Q: The target is the CS1 type fimbrial major subunit: MFKKFAIAVPMTLLALSSSMAFAAEESRTSINITAEIPSRSFHALPVNPDFGKDERMHYDVSSRSLTDVRGTFDVKHTNGSVGAYVVGGPTPLFNGDPAAIIPLTYTFNGKVLTATSQEVVGDEESNYGMRADLVITAGKVFDNHVGLYTANPVVMFDAIPRI

The starting design is a 65-residue minibinder: QSYYFGQAYSGGEVYYVAAPDRELAREIAEVLQASGRPFSPEALRRASEEARRRRRERERSLEDQ

Here is the predicted structure of the unmutated complex.
């Protein structure tokens, strides 16, 4: 068995980890193959690949509002148009108290996103490819909105086939 | 056989969602979002299995009416 030669491997950590990871080759070795094959003629990708990794909305005391988050996307679909939606609907900012959420509005290419797909880039423009902005705008901040707020939205872009 | 393709964008990462139709792709994304788990290939696989199970259960329920 190959594990009998693992004595030279830094897996000496095994003595520290009582849950034996190497025995898990038998118990953790279920091989899971997932293939997600996008259309070669379809994409919606942020121009800045780091967009969405650490976006901050800053509180402006004078306006009592949070600043927008904005990201530009390269969008293309040669066989139709592009739709978009927020999975589960517009995800709000949340601080752990469901009574104190701050609503977020998600706007892509000037269209307000909902829980259901709508065309955001038409067939002709998507065929050439274009750049379009995702803009995330916070609702009004009130006195009960205190603390650290986060949101982890999922924006789905779908390929709408040409009829 | 045509497959529907979409891109889910979350947390600065792009995930590709593929399903036999747009409704199942949407259901996969919804199951994954509701789970609260980080998006990953394994999480997408589990969400796909769950979405397919729910579709089968709905179809079975309709047959019993």
């Amino acid at each position: 068995m190959f594990k009998k030669f693992a004595i030279a491997v830094p897996m000496t950590l095994l003595a520290l980890s009582s849950s034996m990871a190497f025995a898990a080759e038998e118990s953790r070795t279920s091989i899971n193959i997932t293939a997600e094959i996008p259309s070669r003629s379809f994409h919606a990708l942020p121009v800045n690949p780091d967009f969405g990794k650490d976006e901050r909305m800053h509180y402006d005391v004078s306006s009592r509002s949070l600043t927008d988050v904005r990201g530009t996307f390269d969008v293309k679909h040669t066989n139709g148009s592009v739709g978009a939606y927020v999975v589960g609907g517009p995800t709000p900012l949340f601080n752990g108290d469901p009574a104190a959420i701050i609503p977020l509005t998600y706007t892509f290419n000037g269209k307000v996103l909902t829980a259901t797909s709508q065309e955001v880039v038409g067939d002709e423009e998507s065929n050439y490819g274009m750049r379009a902005d995702l803009v995330i705008t916070a609702g009004k901040v009130f006195d009960n909105h205190v603390g650290l707020y986060t949101a982890n939205p999922v924006v789905m872009f779908d390929a709408i086939p040409r009829i | 056989q045509s497959y529907y393709f979409g891109q889910a964008y979350s947390g600065g990462e792009v995930y590709y969602v593929a399903a036999p139709d747009r409704e199942l792709a949407r259901e996969i994304a919804e199951v994954l979002q509701a789970s609260g788990r980080p998006f990953s290939p394994e999480a997408l696989r589990r969400a796909s299995e769950e979405a397919r199970r729910r579709r089968r259960e709905r179809e079975r329920s309709l047959e019993d009416q």

Where is the site?

A: It lies mainly on the target's strands, around Phe42 to Pro46, Phe73, Tyr85 and Val155 to Pro161, and extends to loop residues such as Phe51, Val87 and Val154. All structures and effects on binding here are a model's predictions, not measurements. The starting design is the incumbent until a mutant scores above it. The model cannot place it reliably on the target, so its residues have no contacts to describe.

Q: What happens with glutamine 7 to phenylalanine and tyrosine 9 to phenylalanine in the binder's first strand, plus arginine 26 to asparagine in its first helix?

A: The mutant scores below the incumbent. Its placement is also uncertain, and no single substitution can be blamed.

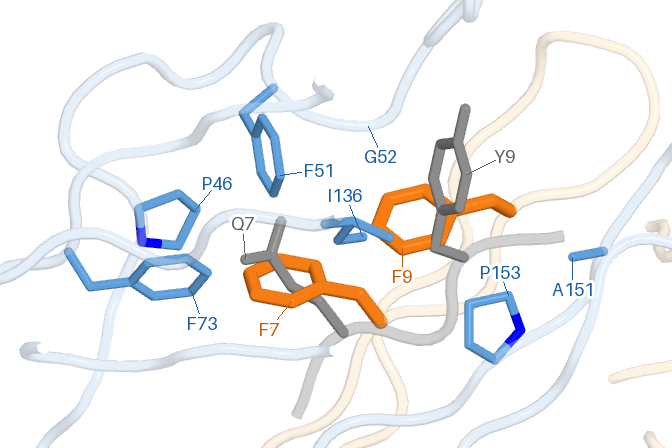
Binder substitutions to Phe7 and Phe9 near target Pro46, Phe51 and Phe73, overlaid on the new pose, with old side chains gray, new ones orange and target residues blue. Here and below, any dashes link polar atoms that lie close in one sampled model; only those that persist from model to model count as bonds in the text.

Q: And arginine 26 to asparagine alone?

A: It is expected to hurt. This substitution could account for the previous loss, though no dependable contacts show why.

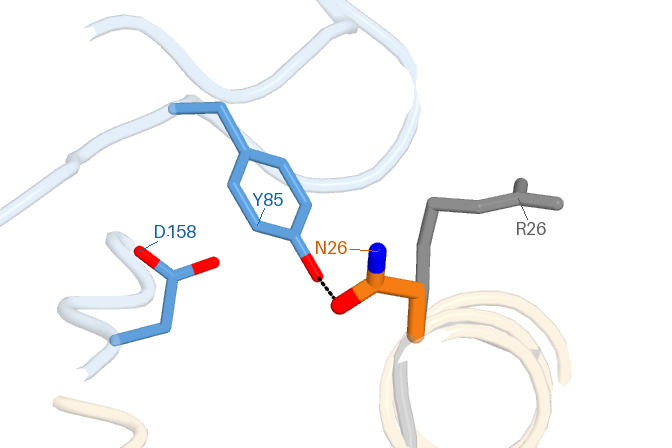
Binder arginine 26 to asparagine, overlaid near target Tyr85 and Asp158.

Q: What about glutamine 7 to isoleucine, alanine 8 to tryptophan and, in the following loop, glycine 12 to tryptophan?

A: Predicted binding is weaker. The added hydrophobic bulk yields no definite binding position.

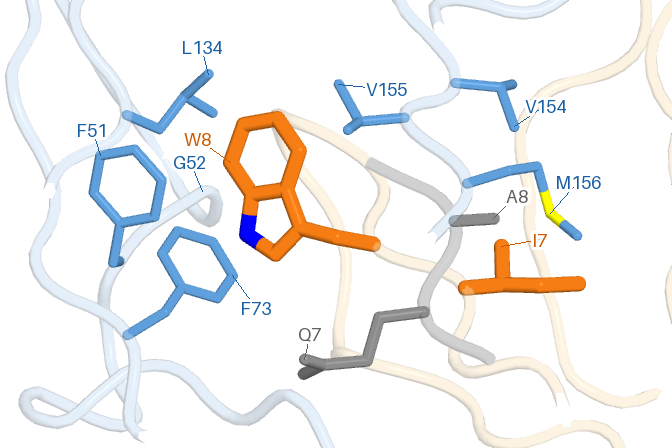
Binder substitutions to Ile7 and Trp8, overlaid near target Phe51, Phe73 and Val155.

Q: Glycine 12 to histidine, with arginine 26 to proline and alanine 29 to leucine in the first helix?

A: These are predicted to weaken binding, and placement remains unresolved. Proline may disrupt the helix, but its effect is not isolated.

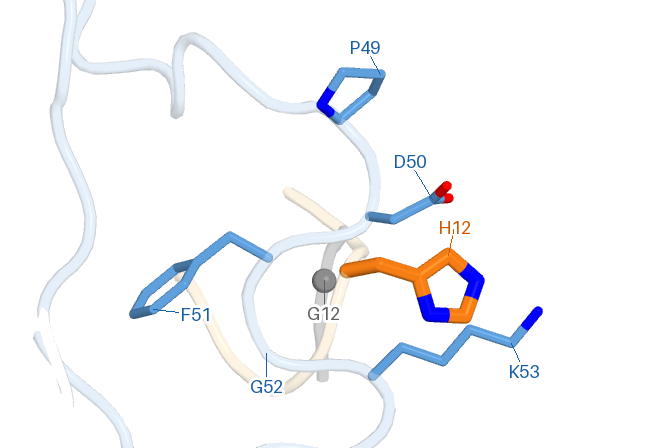
Binder glycine 12 to histidine near target Phe51, Gly52 and Lys53.

Q: How do phenylalanine 5 to glutamine, glutamine 7 to asparagine and tyrosine 9 to phenylalanine fare, all in the first strand?

A: The mutant scores about level with the incumbent and is no easier to place. The starting design stays.

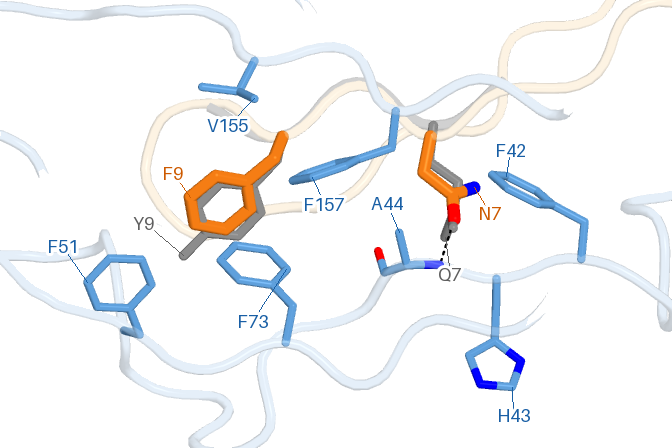
Binder substitutions to Asn7 and Phe9 near target Phe42, Phe51 and Phe73.

Q: Take tyrosine 9 to methionine, tyrosine 16 to aspartate in the second strand, and arginine 46 to glutamate in the second helix.

A: Predicted binding is stronger, and all three pass into the new incumbent, which has a defined pose. Met9 rests against the target's Phe51 and Phe73, and its backbone hydrogen-bonds to that of target Val155, as in paired strands. A flexible, nonpolar side chain plausibly suits that aromatic patch. Asp16 and Glu46 make no lasting target contact but could contribute indirectly.

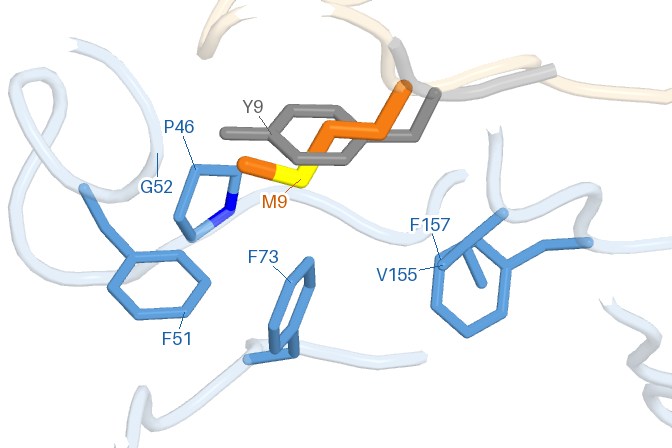
Binder tyrosine 9 to methionine near target Phe51, Phe73 and Val155.

Q: What of serine 2 to glycine, methionine 9 to valine and alanine 25 to valine?

A: Ser2 is clear of the target, Met9 fills the aromatic patch, and Ala25 grazes target Met156. The mutant scores far below the incumbent and loses its defined pose. Valine may be too short at position 9 or too bulky at 25.

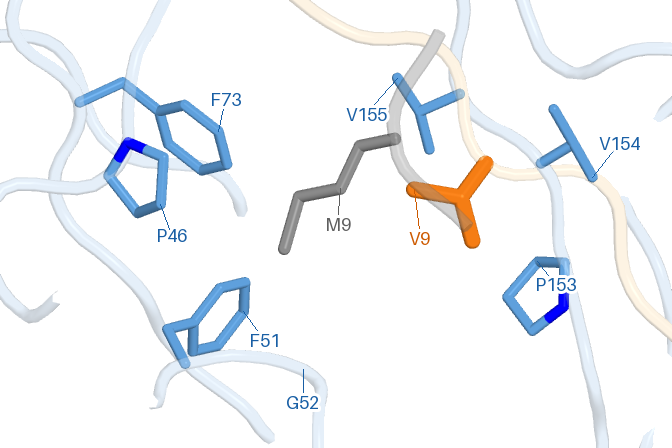
Binder methionine 9 to valine, laid onto the earlier pose near target Phe51 and Phe73.

Q: Tyrosine 3 to histidine, glutamine 7 to leucine and methionine 9 to arginine?

A: Tyr3 has no steady partner, and Met9 sits on the aromatic patch. Gln7 lies against the target's Phe42 and His43, hydrogen-bonds to its Ala44 backbone, and pairs backbone to backbone with its Phe157. The set is expected to hurt greatly, and no reliable pose survives. Placing a charge among aromatic rings at position 9 is one plausible cost.

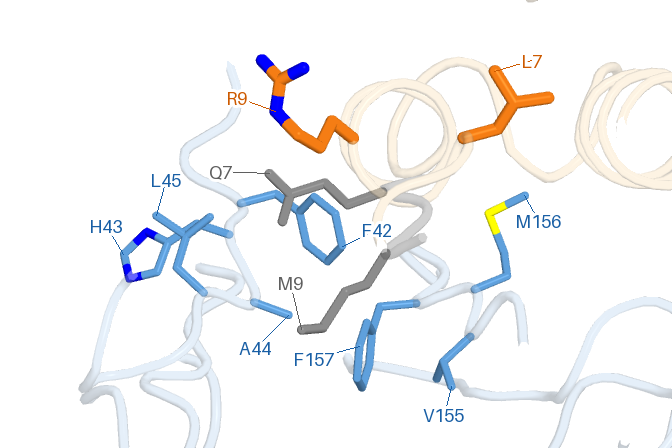
Binder substitutions to Leu7 and Arg9, laid onto the earlier pose near target Phe42, His43 and Val155.

Q: And glutamine 7 to leucine with glutamine 1 to glutamate and tyrosine 4 to asparagine?

A: Gln7 has the contacts just described, Gln1 has none that persist, and Tyr4 touches and hydrogen-bonds to target Asp158. Predicted binding is weaker, with placement uncertain. Leucine cannot make glutamine's side-chain hydrogen bond, which may contribute.

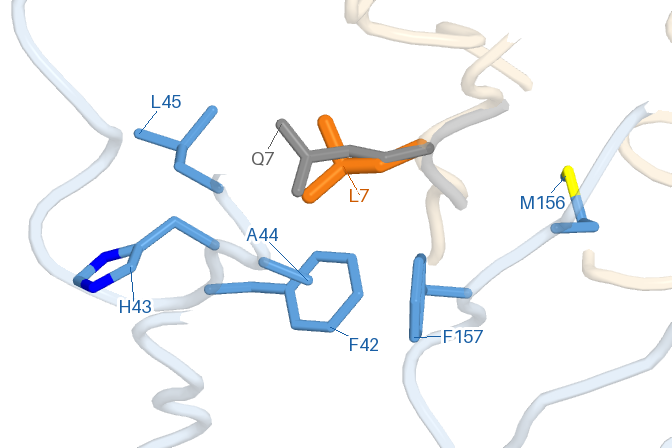
Binder glutamine 7 to leucine near target Phe42, His43 and Ala44.

Q: What about tyrosine 4 to arginine, glutamine 7 to tyrosine and glycine 11 to lysine?

A: Tyr4 meets target Asp158, Gln7 meets target Phe42 and His43, and Gly11 brushes target Gly52 and Lys53. This mutant scores well below the incumbent and cannot be placed with confidence. Lys11 might be repelled by the target's lysine, though the other substitutions could matter as much.

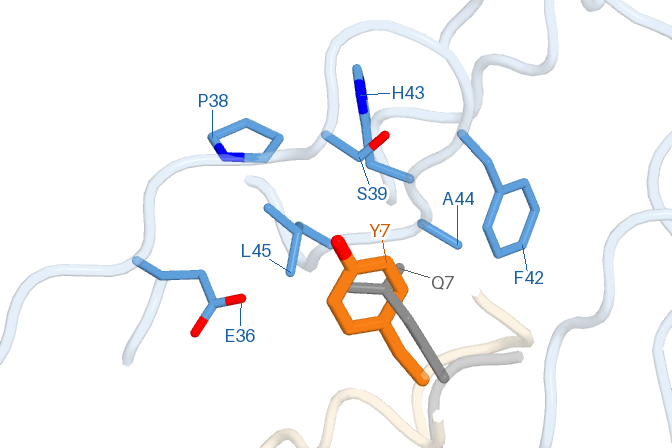
Binder glutamine 7 to tyrosine near target Phe42, His43 and Ala44.

Q: Glutamine 7 to glycine on its own?

A: This removes the side chain that meets the target's Phe42, His43 and Ala44. It is predicted to weaken binding sharply, and the pose is lost. Position 7 itself therefore matters, probably because glycine both gives up packing and loosens the pairing strand.

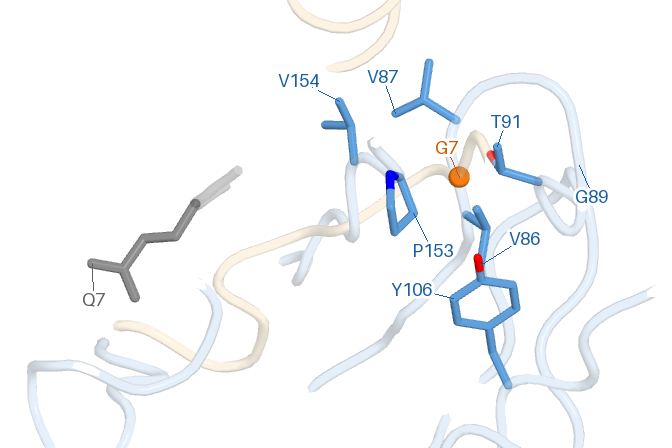
Binder glutamine 7 to glycine, laid onto the earlier pose, with target Val87, Pro153 and Val154 drawn.

Q: How about glutamine 7 to phenylalanine, methionine 9 to phenylalanine and glutamine 33 to valine?

A: Gln7 and Met9 hold their two patches, while Gln33, in the first helix, leans on target Val87. The mutant scores above the incumbent and replaces it, keeping all three. The pose shifts and both backbone pairings persist. Phe7 stays against target Phe42 and His43, without the bond to Ala44. Phe9 adds target Pro46 and Gly52 to its contacts, Val33 adds target Val154, and binder Phe5 now reaches target Phe42.

Fuller nonpolar packing is the likely reason, though the credit is shared. Both phenylalanines also appear in the first mutant, so their value may depend on the surrounding sequence.

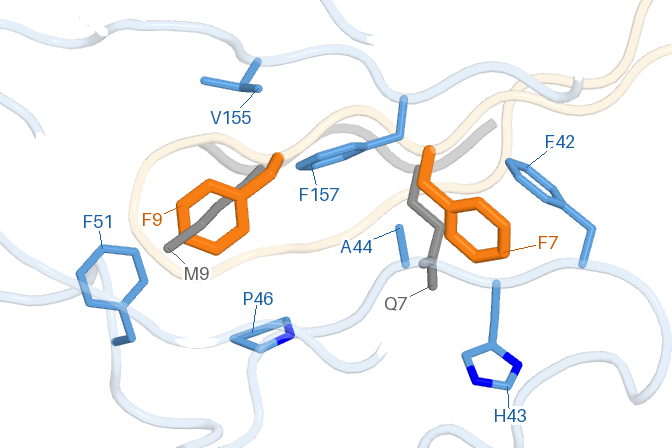
Binder substitutions to Phe7 and Phe9 near target Phe42, His43, Pro46 and Phe51.

Q: Phenylalanine 7 to arginine, valine 14 to alanine and arginine 22 to isoleucine?

A: Phe7 covers target Phe42 and His43, and Val14 covers target Leu45 and Pro46. Arg22 forms a salt bridge with the target's Asp158, hydrogen-bonds to its Ser117 and rests on its Ile160. The combination is expected to hurt.

Arg7 keeps the backbone pairing but trades its packing for a salt bridge with target Glu36, and Ala14 loses contact. Ile22 lies against target Asp158 and Ile160 while binder Arg26 takes over the polar bonds, and binder Ala29 leaves target Val87. The new salt bridges apparently do not repay the lost packing.

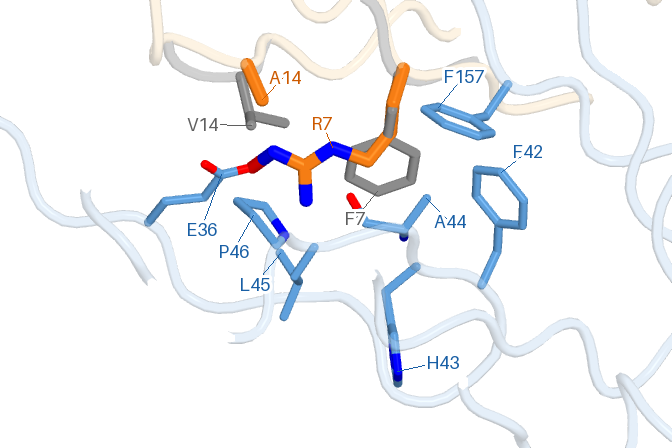
Binder substitutions to Arg7 and Ala14 near target Glu36, Phe42, Leu45 and Pro46.

Q: And alanine 8 to valine, glutamate 13 to aspartate and arginine 22 to alanine?

A: Ala8 skims target Val154 to Met156, Glu13 has no regular partner, and Arg22 bridges to target Asp158. Predicted binding is weaker. The pose moves, Val8 grazes only target Val154, Asp13 and Ala22 hold nothing, and binder Phe5 leaves target Phe42. Losing Arg22's bonds seems the likeliest cost.

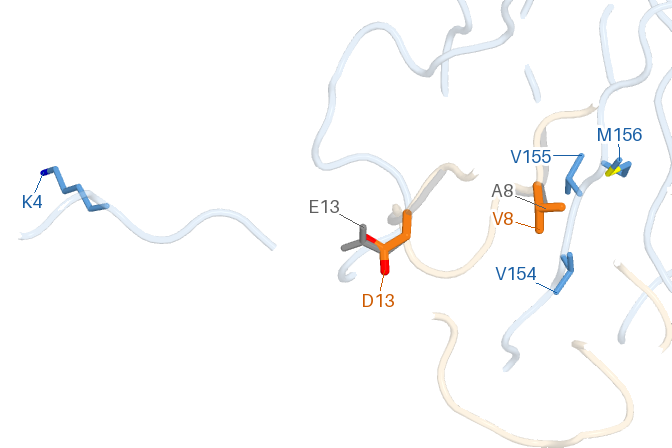
Binder substitutions to Val8 and Asp13, with target Val154, Val155 and Met156 drawn.

Q: Serine 10 to valine, glycine 11 to alanine and phenylalanine 39 to glutamine?

A: Ser10 and the loop residue Phe39 both press on target Val154, and Gly11 passes close to target Gly52 and Lys53. The mutant scores far below the incumbent, with no dependable pose. It may lose nonpolar cover over that valine or strain the binder's turn.

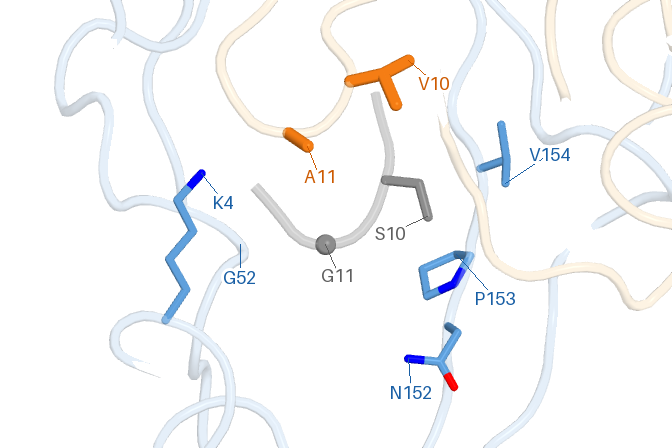
Binder substitutions to Val10 and Ala11, laid onto the earlier pose near target Gly52 and Val154.

Q: What about alanine 29 to serine, valine 33 to glutamate and phenylalanine 39 to leucine?

A: Between them, the old residues cover target Val87 and Val154. Predicted binding is much weaker, and placement becomes unreliable. A hydroxyl and a charge probably suit those valines poorly, and the smaller leucine may add to the loss.

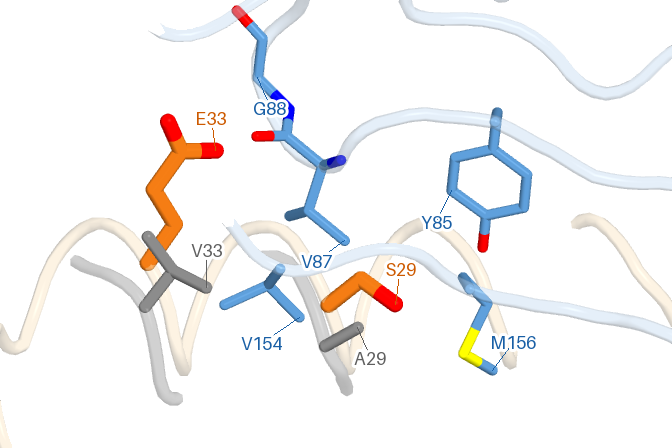
Binder substitutions to Ser29 and Glu33, laid onto the earlier pose near target Val87 and Val154.

Q: Phenylalanine 7 to methionine, phenylalanine 9 to glutamine and glycine 12 to valine?

A: The two rings occupy their aromatic patches, and Gly12 makes a backbone hydrogen bond with target Gly52. These substitutions are expected to hurt badly, and the model cannot settle on a pose. Polar Gln9 may fit its patch poorly, and valine may resist the turn that glycine allows.

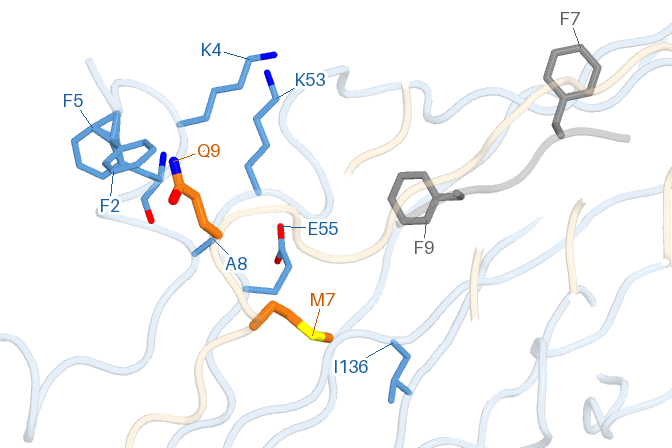
Binder substitutions to Met7 and Gln9, laid onto the earlier pose, with target Lys53, Glu55 and Ile136 drawn.

Q: Tyrosine 4 to proline alone?

A: Tyr4, just before the first strand, now only brushes target Ala159. The substitution is predicted to strengthen binding greatly and is carried forward. Pro4 merely grazes target Phe42, and binder Phe5 stops packing there, so the contacts do not explain the gain. Proline may stiffen the entry to the strand.

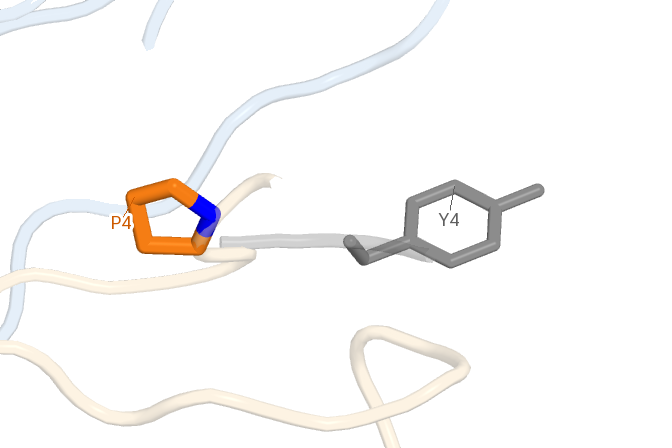
Binder tyrosine 4 to proline, overlaid on the new pose, with no target residue near enough to draw.

Q: And arginine 26 to asparagine in this incumbent?

A: Arg26 lies against target Tyr85. The mutant scores far below the incumbent. Yet Asn26 keeps that contact and adds hydrogen bonds to target Tyr85 and Asp158. Binder Arg22 gains packing on target Asp158, while binder Ala29 moves from target Val87 to Met156. The shorter side chain may seat the helix less well, and asparagine is a poorer helix former, which could also explain its loss in the starting design.

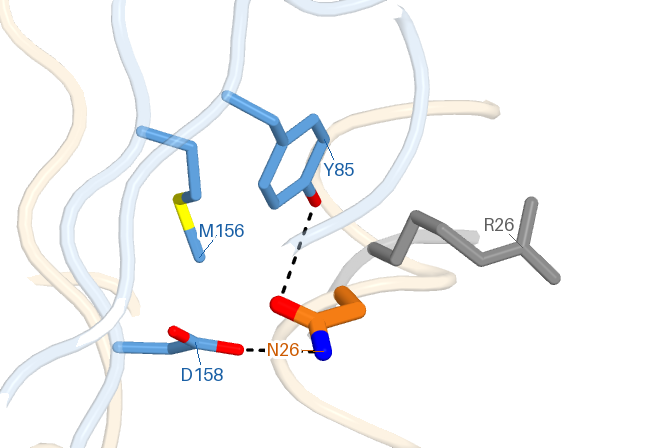
Binder arginine 26 to asparagine near target Tyr85, Met156 and Asp158.

Q: Which design is best overall?

A: The one carrying Pro4, Phe7, Phe9, Asp16, Val33 and Glu46. It scores far above the start and has a confidently predicted interface.

Its sequence is: QSYPFGFAFSGGEVYDVAAPDRELAREIAEVLVASGRPFSPEALREASEEARRRRRERERSLEDQ

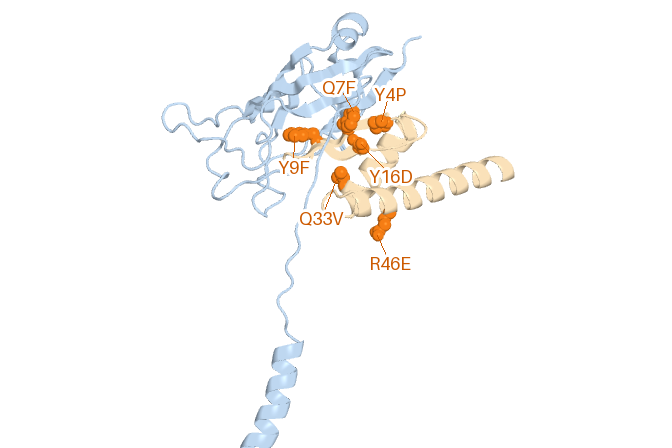
The final complex, with the target pale blue, the binder pale orange and side chains that differ from the start as orange spheres.

Q: What does this target want from a binder?

A: The predictions favor a strand whose positions 5, 7 and 9 pair with the backbone of target Ala159, Phe157 and Val155. They favor phenylalanine at 7 against target Phe42 and His43, phenylalanine at 9 against target Pro46, Phe51 and Phe73, and proline at 4 leading into the strand.

Around it, the best design keeps Gly12 bonded to target Gly52, Glu13 paired with target Lys53, and nonpolar Val14 and Val17 on target Leu45 and Met156. Ala29, Val33 and Phe39 cover target Val87 and Val154, while arginines at 22 and 26 meet target Asp158 and Tyr85.

The clearest things to avoid are glycine at 7 and asparagine at 26. Combined substitutions also argue, less firmly, against charged or polar side chains at 9, 29 and 33, and against replacing the glycines at 11 and 12. Extra hydrogen bonds or salt bridges are not expected to help if they come at the cost of packing.